Designing a minibinder against an archaeal HEPN domain protein

Target sequence: MSEEIFIISKNPIRAKALLDMAKERLEDIKKETKTYKIIEQYYEVAKEIIISLMYSNGFKTLSHKLLIEYLEKNYSKFFDREEFILIDELRRLRNGIVYYGKRIDSIFLRNKESQIKKVINKLLKVCRDNSRESS

Starting binder, 65 residues: HLSEAEKARIRREIAILKAQLKAIFKRLQELYAIFGGQGIDPESIRLEAEYTAINDRVHVLEDKL

All structures and binding effects described here are computed predictions; none come from measurements.

1. Problem: The starting binder is the first incumbent. Its loop residue Gly37 makes a backbone hydrogen bond to target Lys60, and Arg57 in helix 2 grazes target Tyr100. Would one anticipate a drop in predicted binding from changing glycine 37 to arginine and arginine 57 to alanine? Solution: Yes, predicted binding is weaker. Neither new residue holds a steady contact, and the loop may need glycine's flexibility to reach Lys60.

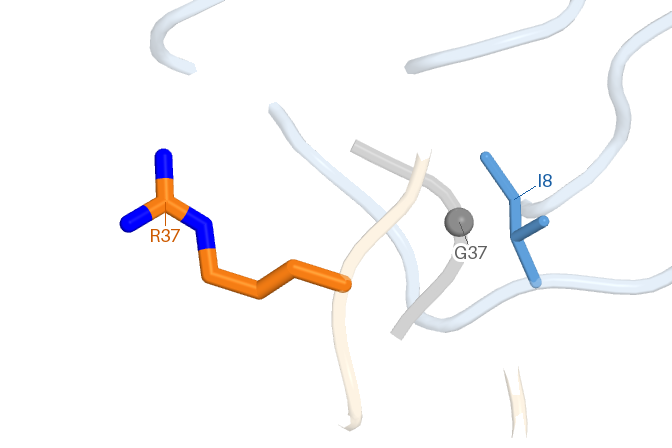
Glycine 37 to arginine near target Ile8, with old side chains gray, new ones orange and target residues blue. Throughout, dashed lines are the polar contacts of just the one model drawn; the text counts only contacts that most of the models share.

2. Problem: In helix 2, Glu48 forms a salt bridge with target Lys60 and packs against Leu62, while Glu62 pairs with target Lys65. Would glutamate 48 to proline and glutamate 62 to glycine disrupt predicted binding? Solution: Yes, severe disruption is predicted, with no reliable pose. Both changes remove a charge and probably destabilize the helix.

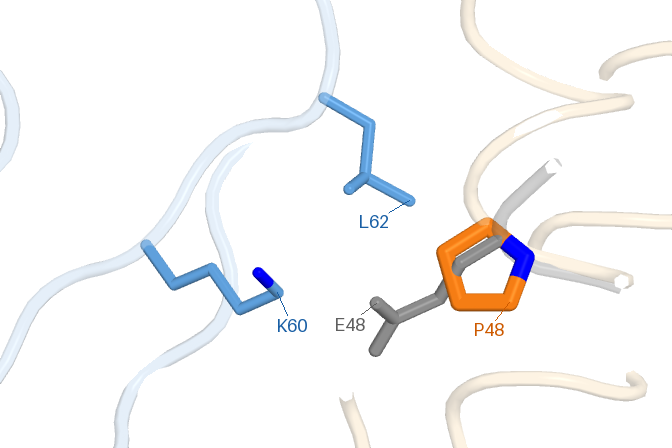
Glutamate 48 to proline, with target Lys60 and Leu62.

3. Problem: At the binder's end, Asp63 pairs with target Arg91 and touches Arg92, and Lys64 hydrogen-bonds to target Tyr100. Is changing both aspartate 63 and lysine 64 to tryptophan an upgrade? Solution: No, more of a predicted sidegrade, so the incumbent stays. Trp63 rests against Tyr100, while Trp64 finds no steady partner. Aromatic packing and new hydrogen bonds elsewhere may offset the lost polar contacts.

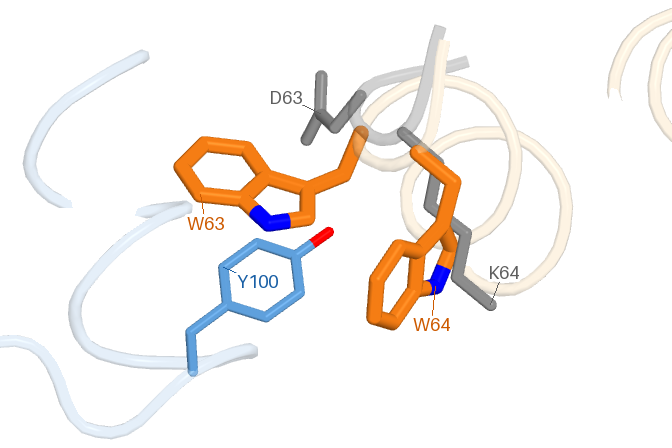
Aspartate 63 and lysine 64 to tryptophan near target Tyr100, with the old binder overlaid on the new pose.

4. Problem: In helix 1, Phe25 lies against target Glu4, Ile5 and Phe6, and Gln29 also touches Phe6. If the binder carried phenylalanine 25 to arginine and glutamine 29 to arginine, would its modelled binding strengthen? Solution: No, predicted binding stays about the same. Both arginines touch Phe6, and Arg29 hydrogen-bonds to the backbone of target Glu3. Positive charge beside this acidic stretch may compensate for the missing ring.

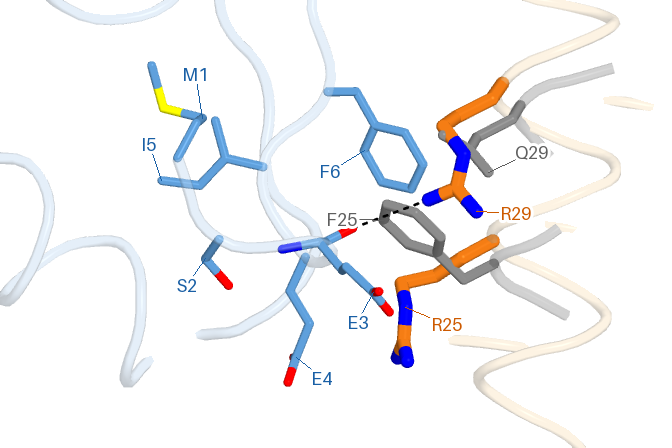
Phenylalanine 25 and glutamine 29 to arginine, with target Met1 through Phe6.

5. Problem: Binder Lys22 has no steady contact, while Phe25 still covers target Glu4 through Phe6. Would one anticipate a drop in predicted binding from lysine 22 to valine with phenylalanine 25 to arginine? Solution: Yes, the variant is predicted to bind less well. Arg25 reaches target Glu3 and Phe6, but binder Leu28 loses Phe6. The difference from trial 4 could reflect the absent Arg29 or valine's poor fit to helices.

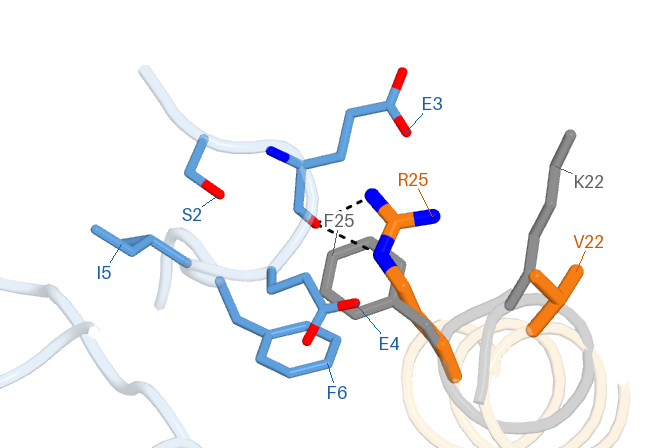
Phenylalanine 25 to arginine and lysine 22 to valine, with target Ser2 through Phe6.

6. Problem: Lys18 in helix 1 has no steady partner, and Val60 in helix 2 packs against target Asn95, Tyr99 and Tyr100. Would lysine 18 to serine and valine 60 to serine disrupt modelled binding? Solution: No, predicted binding improves, making this the incumbent. Ser18 brushes target Met1, Ser60 hydrogen-bonds to Asn95 while still touching Tyr100, and binder Asp63 gains a salt bridge to target Arg92. A hydroxyl plausibly suits this partly polar patch, though either change could contribute.

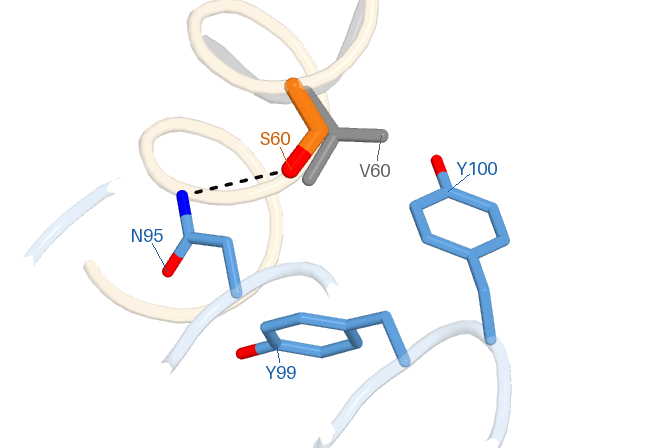
Valine 60 to serine, with target Asn95, Tyr99 and Tyr100.

7. Problem: Binder Phe25 now touches target Glu4 and Phe6, while Thr52 in helix 2 skims target Leu62, His64 and Tyr99. Is phenylalanine 25 to leucine with threonine 52 to isoleucine an upgrade? Solution: Yes, a predicted upgrade, and both carry forward. Leu25 contacts target Ser2 and Phe6, Ile52 packs against Leu62, and binder Gln38 gains hydrogen bonds to target Ser9 and Asn11. Better hydrophobic cover of Leu62 may outweigh reduced packing around Phe6.

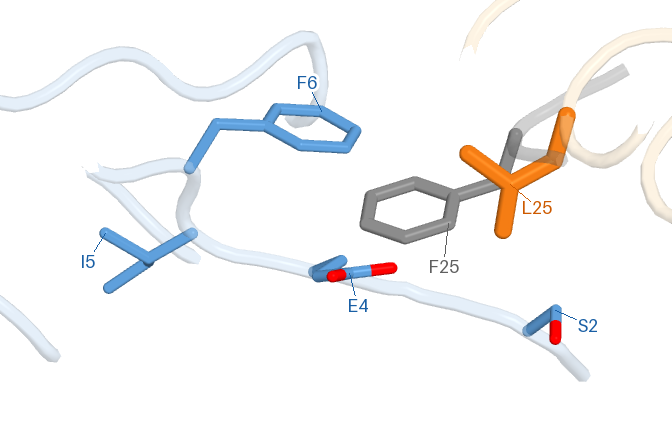
Phenylalanine 25 to leucine, with target Ser2, Glu4, Ile5 and Phe6.

8. Problem: Loop residue Gln38 hydrogen-bonds to target Ser9, Asn11, Arg14 and Lys60. His59 in helix 2 bonds to target Glu3 and touches Lys65. If the binder carried glutamine 38 to glycine and histidine 59 to aspartate, would its predicted binding strengthen? Solution: No, comparable binding is expected, so neither is kept. Gly38 retains only the backbone bond to Arg14, while Asp59 pairs with target Arg91 and bonds to Asn95. Gains and losses seem to cancel.

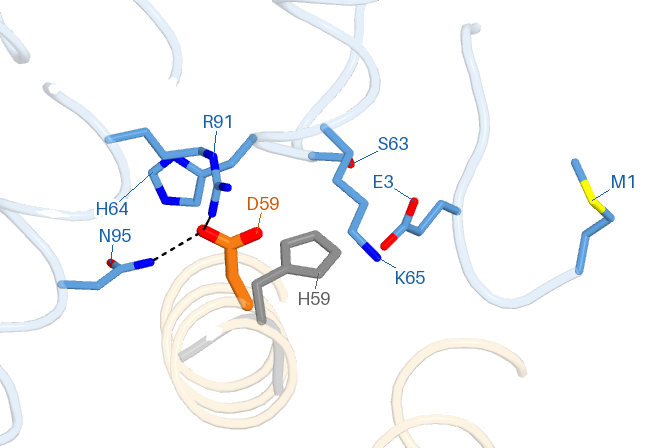
Histidine 59 to aspartate, with target residues including Glu3, Lys65, Arg91 and Asn95.

9. Problem: In helix 2, Asn55 hydrogen-bonds to target Ser63, and Lys64 leans on target Tyr100. Would one anticipate a drop in computed binding from asparagine 55 to histidine and lysine 64 to leucine? Solution: Yes, a decline is predicted. Leu64 still touches Tyr100, and His55 meets target Met1, Glu3 and Ser63 without a hydrogen bond. Losing that bond may matter more than the added packing.

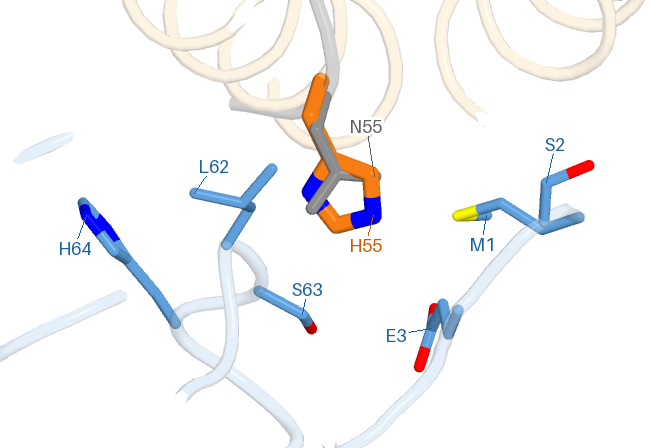
Asparagine 55 to histidine, with target Met1 through Glu3 and Leu62 through His64.

10. Problem: Binder Lys22 grazes target Ser2, and Glu48 engages target Lys60 and Leu62. Would lysine 22 to arginine and glutamate 48 to aspartate disrupt modelled binding? Solution: No, predicted binding looks undisturbed, and the incumbent stays. Arg22 has no steady contact, while Asp48 preserves both interactions, suggesting that a shorter acid suffices.

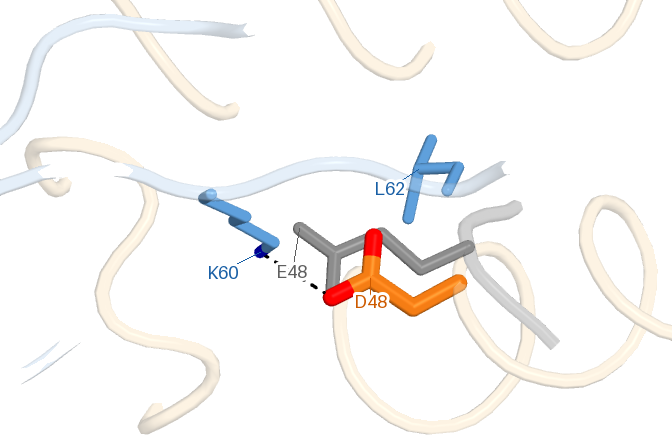
Glutamate 48 to aspartate, with target Lys60 and Leu62.

11. Problem: Leu28 in helix 1 lightly touches target Leu62, and binder Lys64 rests on target Tyr100. Is leucine 28 to methionine with lysine 64 to methionine an upgrade? Solution: No, a predicted downgrade. Met28 packs against Leu62, but Met64 leaves Tyr100. That loss alone is an unconvincing explanation, since trial 3 tolerates losing the contact at position 64.

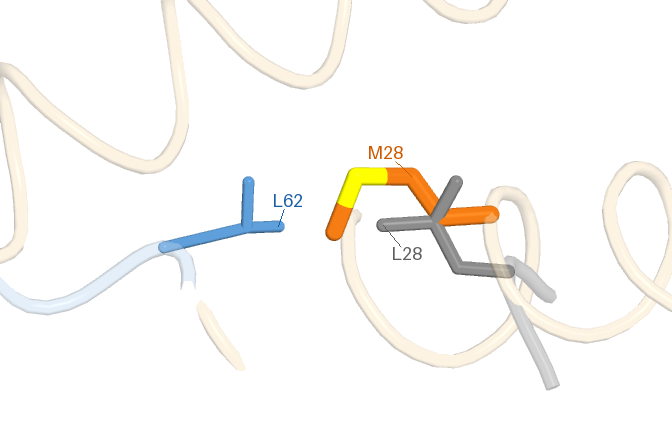
Leucine 28 to methionine, with target Leu62.

12. Problem: Binder Leu28 skims target Leu62. Asp56 in helix 2 pairs with target Arg94, hydrogen-bonds to His64 and touches Tyr99. If the binder carried leucine 28 to alanine and aspartate 56 to tyrosine, would its modelled binding strengthen? Solution: No, it is predicted to weaken greatly, leaving no dependable pose. Tyrosine removes the charge and may crowd the site, while alanine may loosen the binder's core.

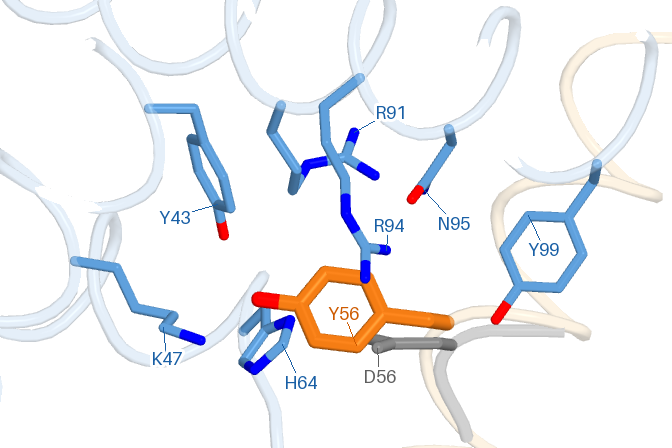
Aspartate 56 to tyrosine, overlaid on the earlier pose, with target residues including His64, Arg94 and Tyr99.

13. Problem: Leu21 in helix 1 has no steady contact, while binder Asp56 engages target His64, Arg94 and Tyr99. Would one anticipate a drop in predicted binding from leucine 21 to valine and aspartate 56 to valine? Solution: Yes, predicted binding is much weaker. The pose shifts, Val21 meets target Met1 and Ser2, and Val56 keeps only Tyr99. Even a compact side chain seems unable to replace the acid, though Val21 may share responsibility.

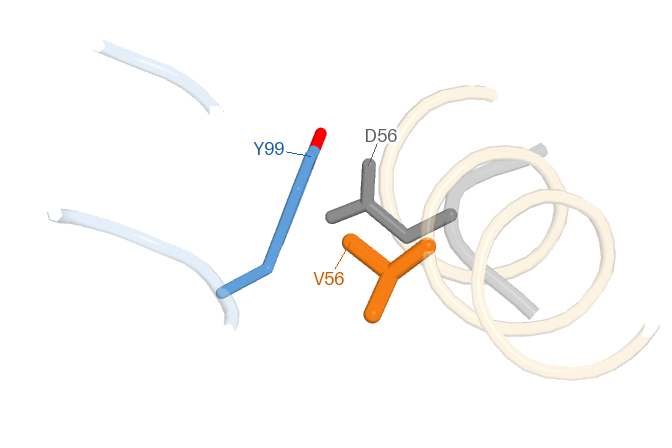
Aspartate 56 to valine near target Tyr99, with the old binder overlaid on the new pose.

14. Problem: Binder Lys22 brushes target Ser2, and Ile52 packs against target Leu62. Would lysine 22 to arginine and isoleucine 52 to alanine disrupt computed binding? Solution: Yes, predicted binding falls sharply. Arg22 finds no steady partner, and Ala52 scarcely reaches Leu62. Because Arg22 is tolerated in trial 10, lost hydrophobic bulk at 52 is the likelier cause.

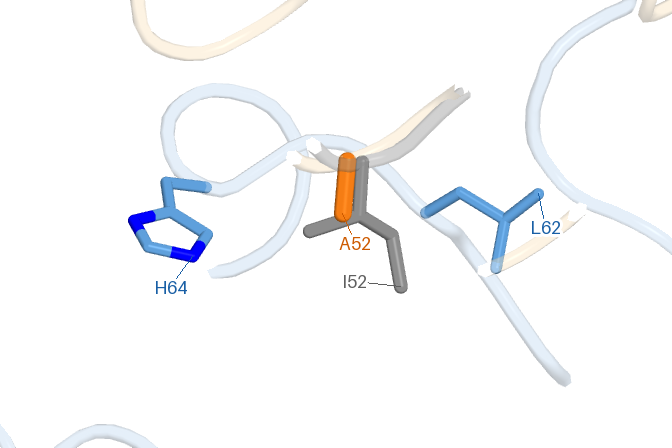
Isoleucine 52 to alanine, with target Leu62 and His64.

15. Problem: Binder Leu25 touches target Ser2 and Phe6, and Asn55 hydrogen-bonds to target Ser63. Is leucine 25 to phenylalanine with asparagine 55 to serine an upgrade? Solution: Yes, a large predicted upgrade, and the new incumbent. Phe25 again covers target Glu4 through Phe6, binder Leu28 and Gln29 regain Phe6, and Ser55 hydrogen-bonds to target Glu3. Ring and hydroxyl may together secure the target's N-terminal stretch, although Gln38 loses its bonds to Ser9 and Asn11.

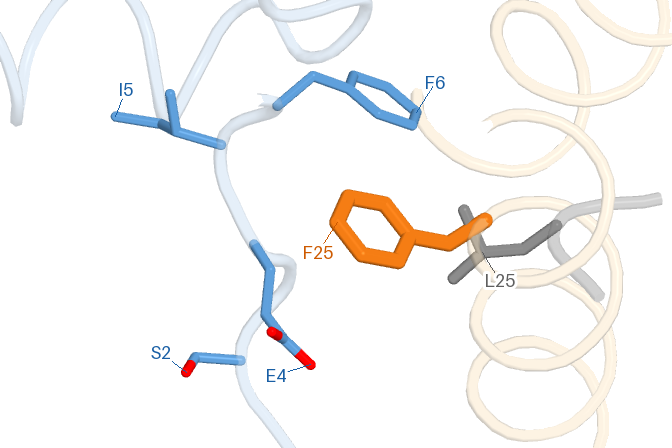
Leucine 25 to phenylalanine, with target Ser2, Glu4, Ile5 and Phe6.

16. Problem: Tyr32 in helix 1 touches target Phe6 and hydrogen-bonds to Lys60. Tyr51 in helix 2 bonds to target Glu3 and touches Leu62. If the binder carried tyrosine 32 to methionine and tyrosine 51 to tryptophan, would its modelled binding strengthen? Solution: No, a steep decline is predicted, with no credible pose. Both hydroxyls disappear, and tryptophan may be too bulky, but the effects cannot be separated.

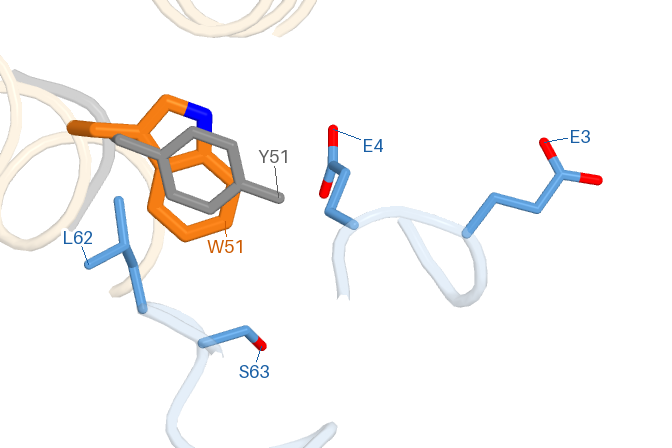
Tyrosine 51 to tryptophan, with target Glu3, Glu4, Leu62 and Ser63.

17. Problem: Ala19 in helix 1 has no steady contact, while binder Tyr51 spans target Glu3 and Leu62. Would one anticipate a drop in computed binding from alanine 19 to glutamine and tyrosine 51 to histidine? Solution: Yes, binding is predicted to weaken. Gln19 gains no partner, and His51 keeps Leu62 but loses Glu3, probably because it lacks tyrosine's reach.

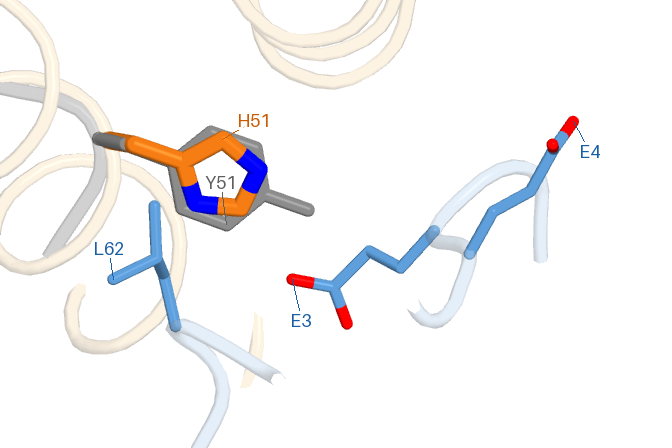
Tyrosine 51 to histidine, with target Glu3, Glu4 and Leu62.

18. Problem: Binder Leu28 now packs against target Phe6, and Asp56 pairs with target Arg94 and hydrogen-bonds to Tyr99. Would leucine 28 to glutamine and aspartate 56 to histidine disrupt modelled binding? Solution: Yes, heavy disruption is predicted, and no trustworthy pose emerges. Glutamine brings polarity to a hydrophobic contact and histidine cannot replace the negative charge, so either could be responsible.

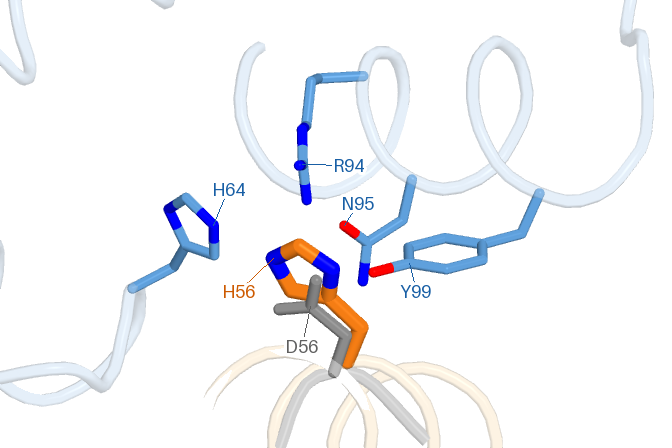
Aspartate 56 to histidine, overlaid on the earlier pose, with target His64, Arg94, Asn95 and Tyr99.

The best design comes from trial 15 and is predicted to bind far better than the start, with a confidently modelled interface. It carries lysine 18 to serine, threonine 52 to isoleucine, asparagine 55 to serine and valine 60 to serine, with Phe25 restored.

Final sequence: HLSEAEKARIRREIAILSAQLKAIFKRLQELYAIFGGQGIDPESIRLEAEYIAISDRVHSLEDKL

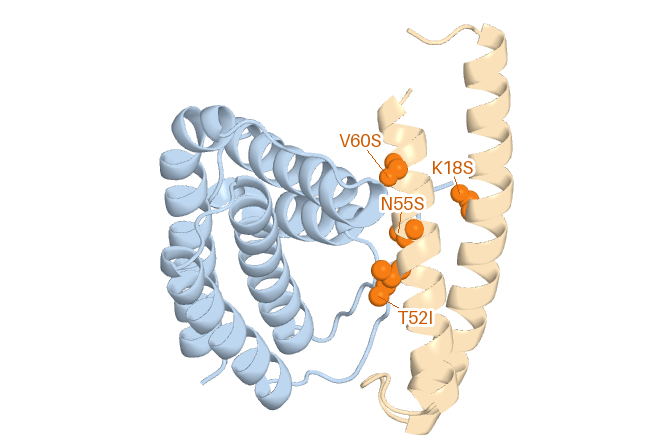
The final complex, with the target pale blue, the binder pale orange and side chains differing from the start as orange spheres.

The predictions favor hydrophobic cover for target Phe6, from binder Phe25, Leu28 and Tyr32, and for target Leu62, from Tyr51 and Ile52. They favor acids facing the target's basic residues, especially Asp56 opposite Arg94, along with glutamate or aspartate at 48 opposite Lys60. Hydroxyls suit the polar partners: binder Tyr32 for target Lys60, Tyr51 and Ser55 for Glu3, and Ser60 for Asn95. Binder positions 38, 59 and 63 appear more tolerant of change.

Since changes always come in pairs, individual assignments remain inferences. The predictions argue against removing the acid at 56, shrinking Ile52, replacing the interface tyrosines or Leu28, enlarging loop Gly37, and putting helix breakers in helix 2.